Engineer: Which surface of the target does this minibinder cover? The target is a cytotoxin from Chloroflexota, possibly one domain of it.

Target sequence: MPIELTKRFIKQYARLPKAIQQKVDKALALLDTDFRHPGLRSHPIESAPGVIEAYVDRKYRMTFERHGDSLIMRNVDNHDDCLRQP

Starting binder, 81 residues: DDDDDKKFDKMIDKAEKIFKKYAKPKKAAILLLKLSVVIKHVVKNKITDVKEAIKAIKKKVPDLSKKEFELFKFVIKKILQ

A model of the two together, with the target as the first chain:
């Protein structure tokens, strides 16, 4: 499943600690294989229709949309900030 | 700051166009994320010299294959022109 990156996602990724970037890399590999993989804990965000949140680790989350056969990556941040600006 | 953000965005746009010519969409996205760490370093440290930017590739992304490293050198040269 093709993953497309927004400039917002790329910018947020580049600012993450290296250890979190590595976890994001693993989470993106799972998304590419199966965005419903249980380890991602993917769930819709009610306040942002069409936006899905996935788990990166205890503190960090990432958000994406589905457009046809593509996933469009929107944000990656700590959980509170990710929900505030999905 | 705003100037750094605009510079980062412009370099990312250039890198994305190049990677899409040389790699399939999945690979291009992965390469772009890896290179974005180098671009952030280059912008933050105001690196304009190509040789210094190439050194940053090895520093920030030491696990690139030889082929990937050569592609990153090519892209860095293009975006710093």
């Amino acid at each position: 499943m093709p993953i497309e990156l927004t400039k917002r996602f790329i910018k947020q990724y580049a600012r993450l600690p290296k250890a979190i970037q590595q976890k994001v890399d693993k989470a993106l590999a799972l998304l590419d294989t199966d965005f419903r993989h249980p380890g991602l804990r993917s769930h819709p965000i009610e306040s942002a229709p069409g936006v899905i949140e996935a788990y990166v680790d205890r503190k960090y989350r990432m958000t994406f949309e589905r457009h046809g056969d593509s996933l469009i990556m929107r944000n990656v941040d700590n959980h509170d900030d990710c929900l505030r600006q999905p | 700051d705003d100037d750094d953000d605009k510079k980062f965005d412009k370099m990312i746009d250039k890198a994305e166009k190049i990677f899409k010519k040389y790699a399939k969409p999945k690979k291009a996205a992965i390469l772009l994320l890896k290179l974005s760490v180098v671009i952030k370093h280059v912008v933050k440290n105001k690196i304009t010299d190509v040789k210094e930017a190439i050194k940053a590739i090895k520093k920030k992304v030491p696990d690139l294959s030889k082929k990937e490293f050569e592609l990153f050198k090519f892209v860095i040269k293009k975006i710093l022109q």

Analyst: It covers a mostly helical patch near the N-terminus, where the target's L5, F9, I10 and Y13 offer a hydrophobic surface, bordered by the charged K7, K11, R15 and D32. The binder meets it with helices 1 and 2. All structures and binding effects here are computed predictions, not experimental measurements. Each round is compared with the reference, meaning the best design so far.

Engineer: What do the binder edits D9Q, D13W, K26H and L33R do?

Analyst: Predicted affinity decreases sharply, and the binder cannot be placed reliably. The edits remove residues that form salt bridges with target K7, K11 and D32. They also put a charge where L33 rests against target L5, F9, I10 and Y13, which is probably costly.

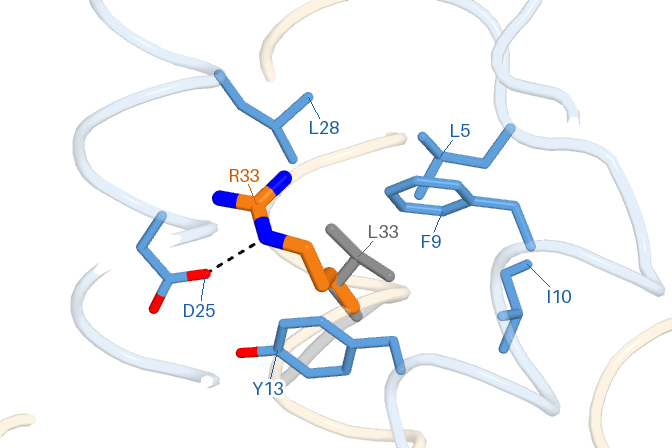
L33R near target L5, F9, I10 and Y13, with the old side chain gray, the new one orange and target residues blue. Throughout, dashed lines are the polar contacts of just the one model drawn; the text follows the consensus of the predictions, so the two can differ.

Engineer: How about D5Q with D13Q?

Analyst: The pair is predicted to be harmful. Q5 makes fuller contact with target K11, but Q13 only leans on target K7, where aspartate forms a salt bridge. Removing two negative charges beside these lysines may weaken the attraction.

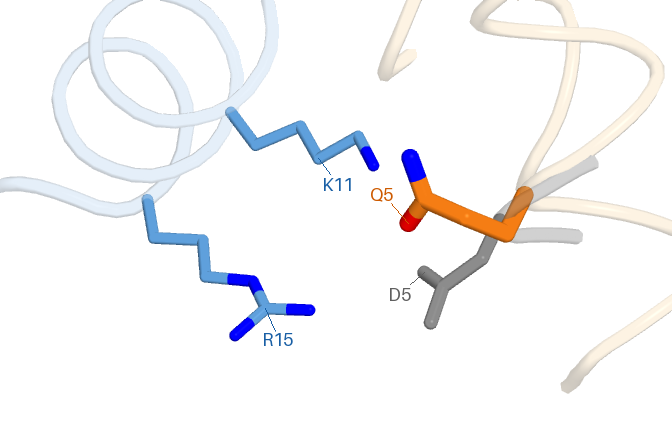
D5Q beside target K11 and R15.

Engineer: And D9E, I12Y, K26N and L33D?

Analyst: By the model, this variant is far less likely to bind. No trustworthy arrangement emerges, so its new contacts are unknown. Burying aspartate in place of L33 is a plausible cause, though I12's contact with target I10 and the salt bridges from D9 and K26 are also at stake.

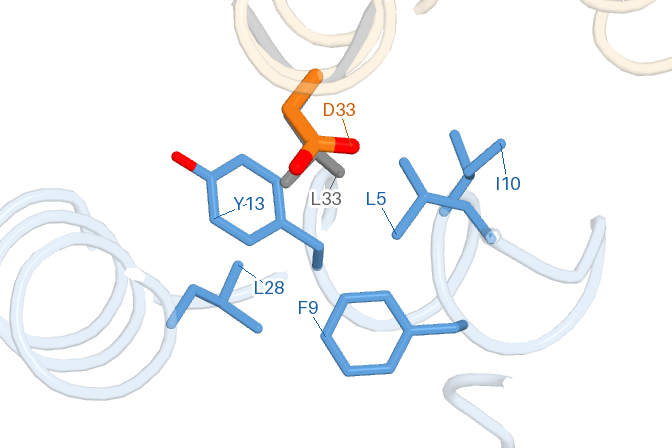
L33D, laid onto the earlier design's pose, near target L5, F9, I10 and Y13.

Engineer: What happens with M11F and K40M?

Analyst: Predicted affinity increases, and both edits enter the reference. Binder position 11 has no lasting target contact before or after. K40 lies against target A14 and R15, while methionine keeps the A14 contact and presumably relieves repulsion from the arginine.

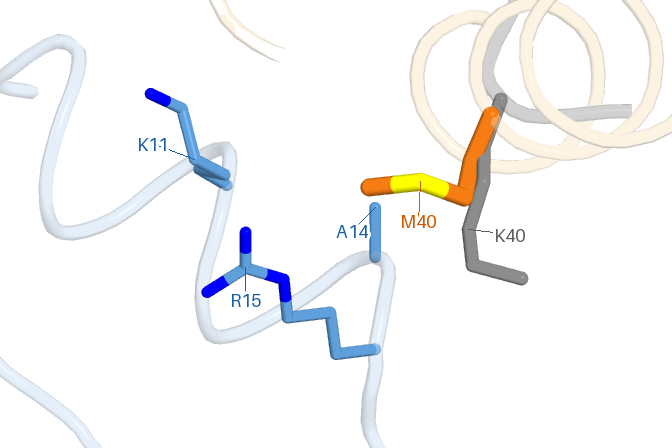
K40M beside target K11, A14 and R15.

Engineer: How does a round of D13A and L32Q fare?

Analyst: It is predicted to be harmless, without displacing the reference. Alanine gives up the salt bridge to target K7. Q32 keeps leucine's contact with target I10 and adds L5, while binder A29 reaches target I3, perhaps compensating.

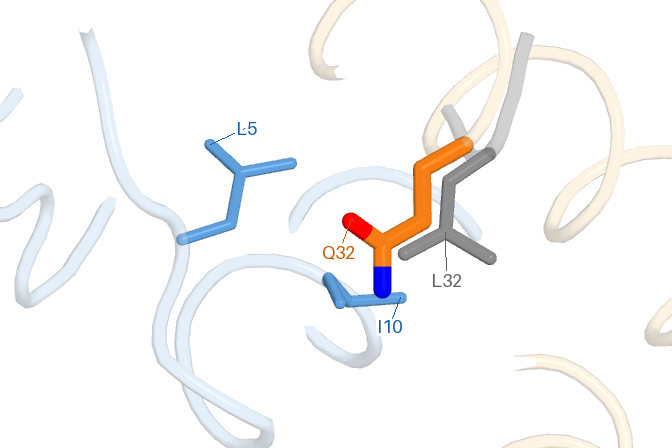
L32Q beside target L5 and I10.

Engineer: What about F8R, D9E, D13M and L32I?

Analyst: A much weaker binder is expected. F8 covers target I10, K11 and A14, whereas arginine only grazes the like-charged K11. E9 moves its salt bridge from target K11 to K7, M13 disengages, and I32 shifts from target I10 to L5. Together, these probably loosen the grip around I10.

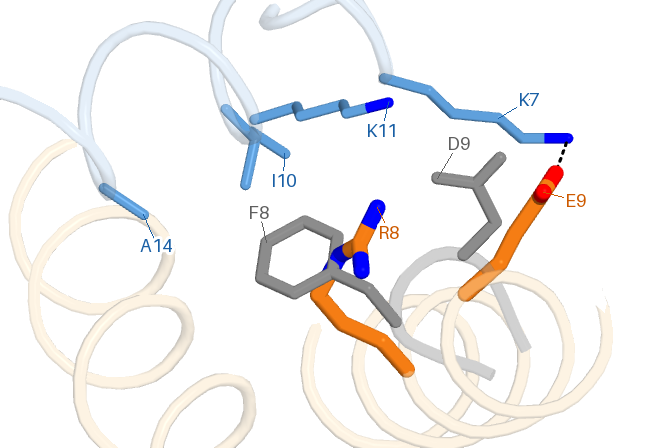
F8R and D9E near target K7, I10, K11 and A14.

Engineer: And F8S with K26L?

Analyst: The pair is predicted to be helpful and is carried forward. Serine loses the ring's contacts, but L26 trades a salt bridge with target D32 for packing against target L28, A29 and D32. That broader fit may outweigh the loss. Binder D5 also switches its salt bridge from target R15 to K11.

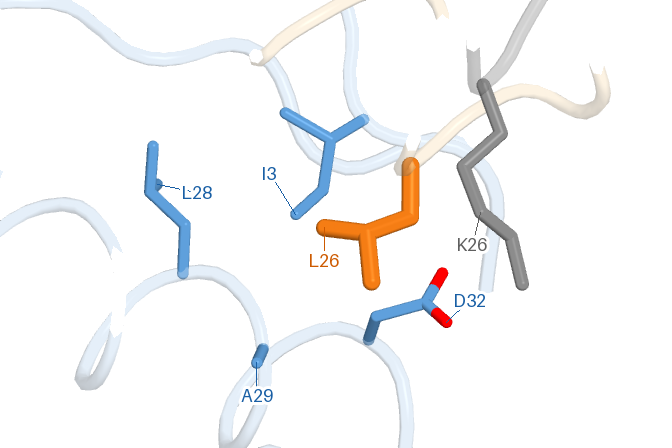
K26L near target I3, L28, A29 and D32.

Engineer: What comes of D5E, M40A, H41E and F72H?

Analyst: Predicted affinity is about unchanged, so the reference stays. E5 preserves the salt bridge to target K11 and adds packing there, possibly offsetting A40, which merely brushes target A14 where methionine contacts K11 and A14. Binder positions 41 and 72 remain unengaged.

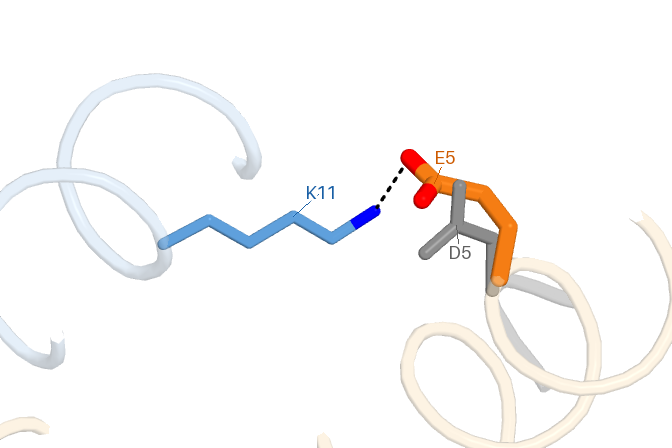
D5E beside target K11.

Engineer: How about D9W and L33W?

Analyst: Binding becomes far less likely in the model, with no dependable placement. Tryptophan cannot replace D9's salt bridge to target K11. Although hydrophobic, it may also be too bulky for the space L33 fills among target L5, F9, I10 and Y13.

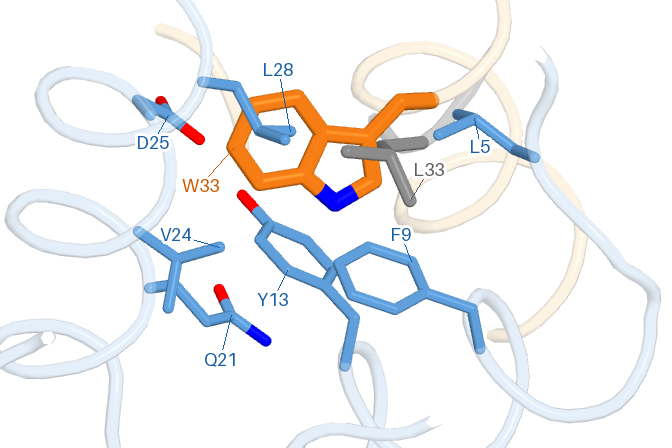
L33W near target L5, F9, Y13 and L28.

Engineer: And D5E with D13N?

Analyst: The predicted effect is neutral, and neither edit is kept. E5 still pairs with target K11, and N13 replaces the salt bridge to target K7 with a hydrogen bond, apparently an adequate substitute.

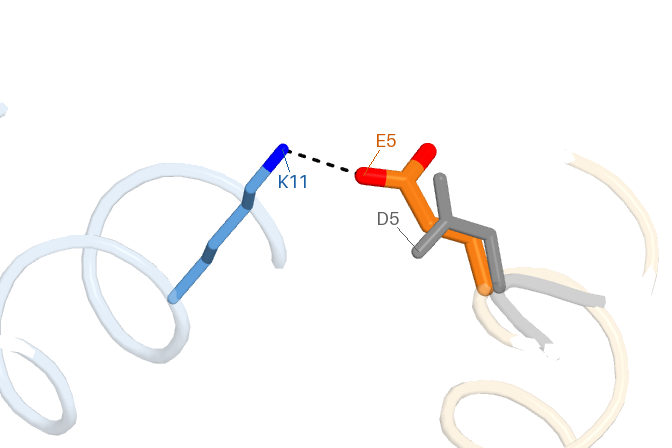
D5E next to target K11.

Engineer: What do D13W and L26H do?

Analyst: They are predicted to be very harmful. W13 loses the salt bridge to target K7. H26 hydrogen-bonds to target D32 but leaves L28, and binder L32 comes off target I10. The new bond seems a poor return for these losses.

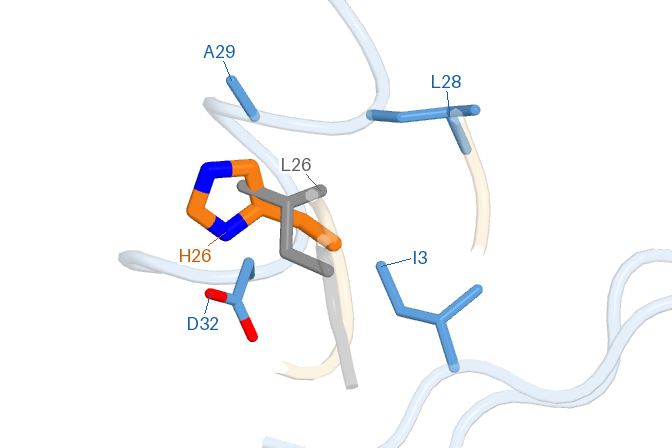
L26H near target I3, L28, A29 and D32.

Engineer: How does D9M with I12L compare?

Analyst: It is expected to bind about as well, leaving the reference in place. M9 loses the salt bridge to target K11 but lies along K7 and I10. That may make up for L12, which only skims target I10 where isoleucine contacts both K7 and I10.

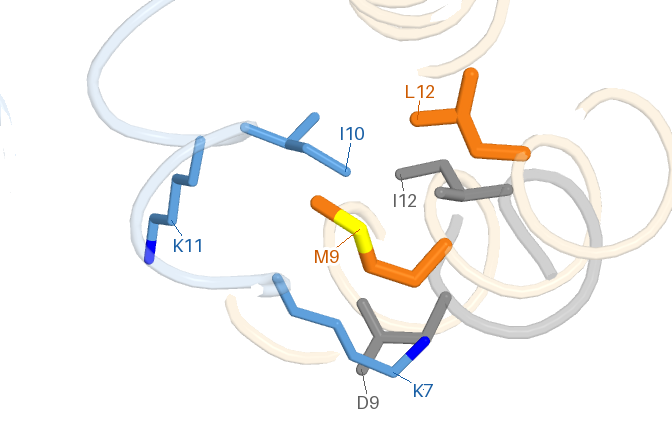
D9M and I12L near target K7, I10 and K11.

Engineer: What about a round with S8F, A29V, K55E and K60L?

Analyst: This is expected to be a stronger binder and becomes the reference. The restored F8 covers target I10 and K11, and V29 extends alanine's contact with target L5 to I3. Binder position 55 stays off the interface and 60 still just grazes target K18. Added hydrophobic packing is the likely explanation, though no edit is isolated.

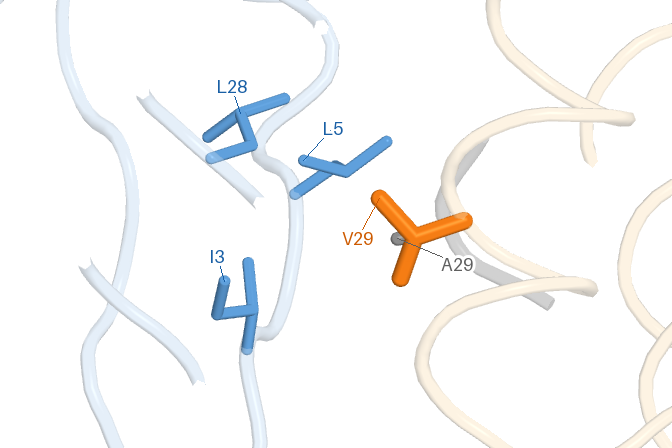
A29V near target I3, L5 and L28.

Engineer: And D5E, D9Y, V29P and L60K?

Analyst: Predicted affinity decreases greatly. Y9 touches target K7 and K11 without a salt bridge, and P29 loses target I3. Proline may distort helix 2, since binder L26 and I30 also shed contacts. E5 keeps its salt bridge, and position 60 remains marginal.

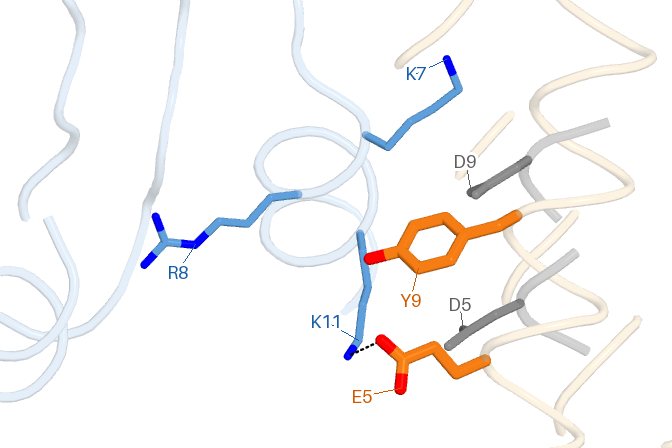
D9Y and D5E near target K7, R8 and K11.

Engineer: What follows from F8V, D9G, I12L and D13E?

Analyst: The model makes binding much less likely. V8 and G9 let go of the target, while L12 and E13 scarcely reach target I10 and K7, respectively. Helix 1 probably cannot spare so much packing and charge pairing at once.

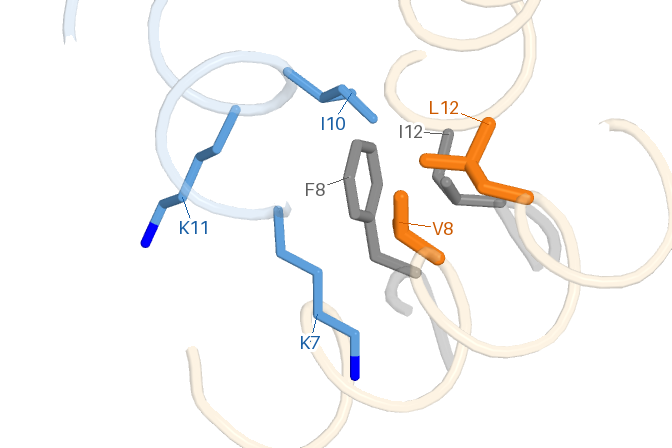
I12L and F8V near target K7, I10 and K11.

Engineer: How about L32Y and K34W?

Analyst: The prediction is a far weaker binder. Y32 settles against target I10 and W34 hydrogen-bonds to target D25, where both earlier contacts are faint. However, binder D5 loses its salt bridge to target K11, and D9 and I12 lose packing against target K7. The larger rings may displace helix 1.

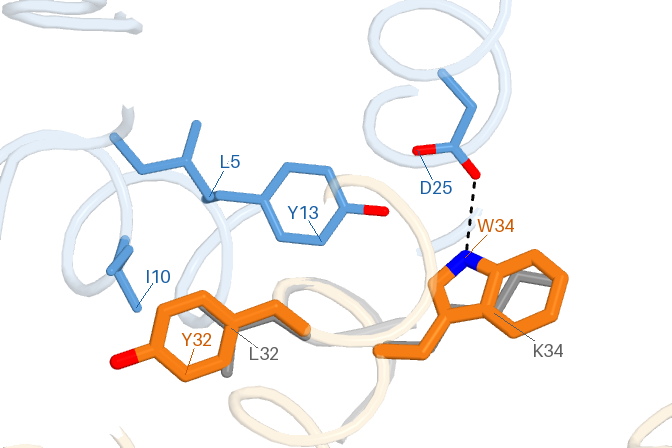
L32Y and K34W near target L5, I10, Y13 and D25.

Engineer: And L32H with L60F?

Analyst: These edits are predicted to be strongly harmful. H32 presses closer to target L5 and I10, while F60 loses a faint contact with target K18. The same helix 1 contacts disappear as in the previous round, again suggesting that a ring at 32 shifts the fit.

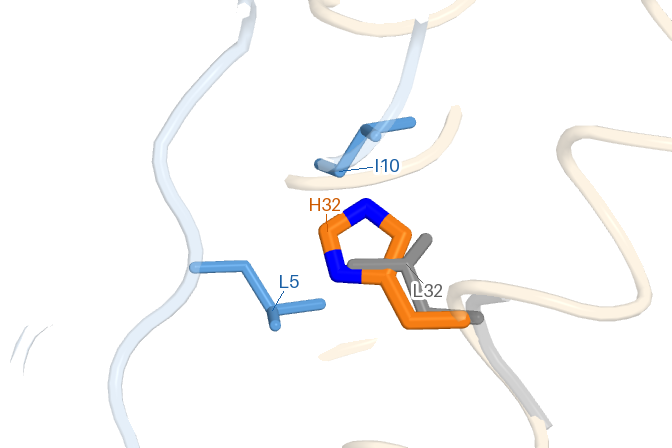
L32H beside target L5 and I10.

Engineer: Which design comes out best overall?

Analyst: The one carrying M11F, K26L, A29V, K40M, K55E and K60L, with F8 back as it began. Its predicted affinity is far above the start's, and its interface is modelled with confidence.

Final binder: DDDDDKKFDKFIDKAEKIFKKYAKPLKAVILLLKLSVVIMHVVKNKITDVKEAIEAIKKLVPDLSKKEFELFKFVIKKILQ

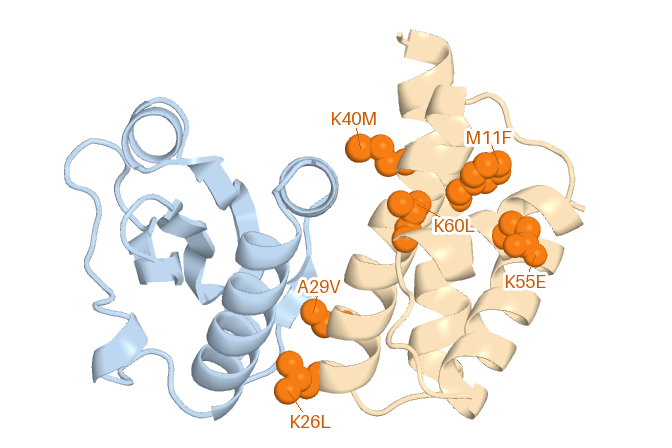
The whole final complex, with the target pale blue, the binder pale orange and side chains that differ from the start as orange spheres.

Engineer: So what does this target want from a binder?

Analyst: The predictions favor moderately sized hydrophobic side chains along binder helix 2. L33 sits on target L5, F9, I10 and Y13, V29 on target I3 and L5, L26 on target A29 and D32, and I30 on target D25 and L28. An uncharged residue at 40 appears to suit target A14 and R15.

On helix 1, they favor F8 and I12 over target I10, with acidic D5, D9 and D13 facing target K7 and K11. Some of these contacts can be traded away when others compensate.

The changes to avoid, all inferred from combined edits, are charge or great bulk at binder position 33, proline at 29, aromatic rings at 32, tryptophan at 13, and stripping helix 1 of its packing and salt bridges together.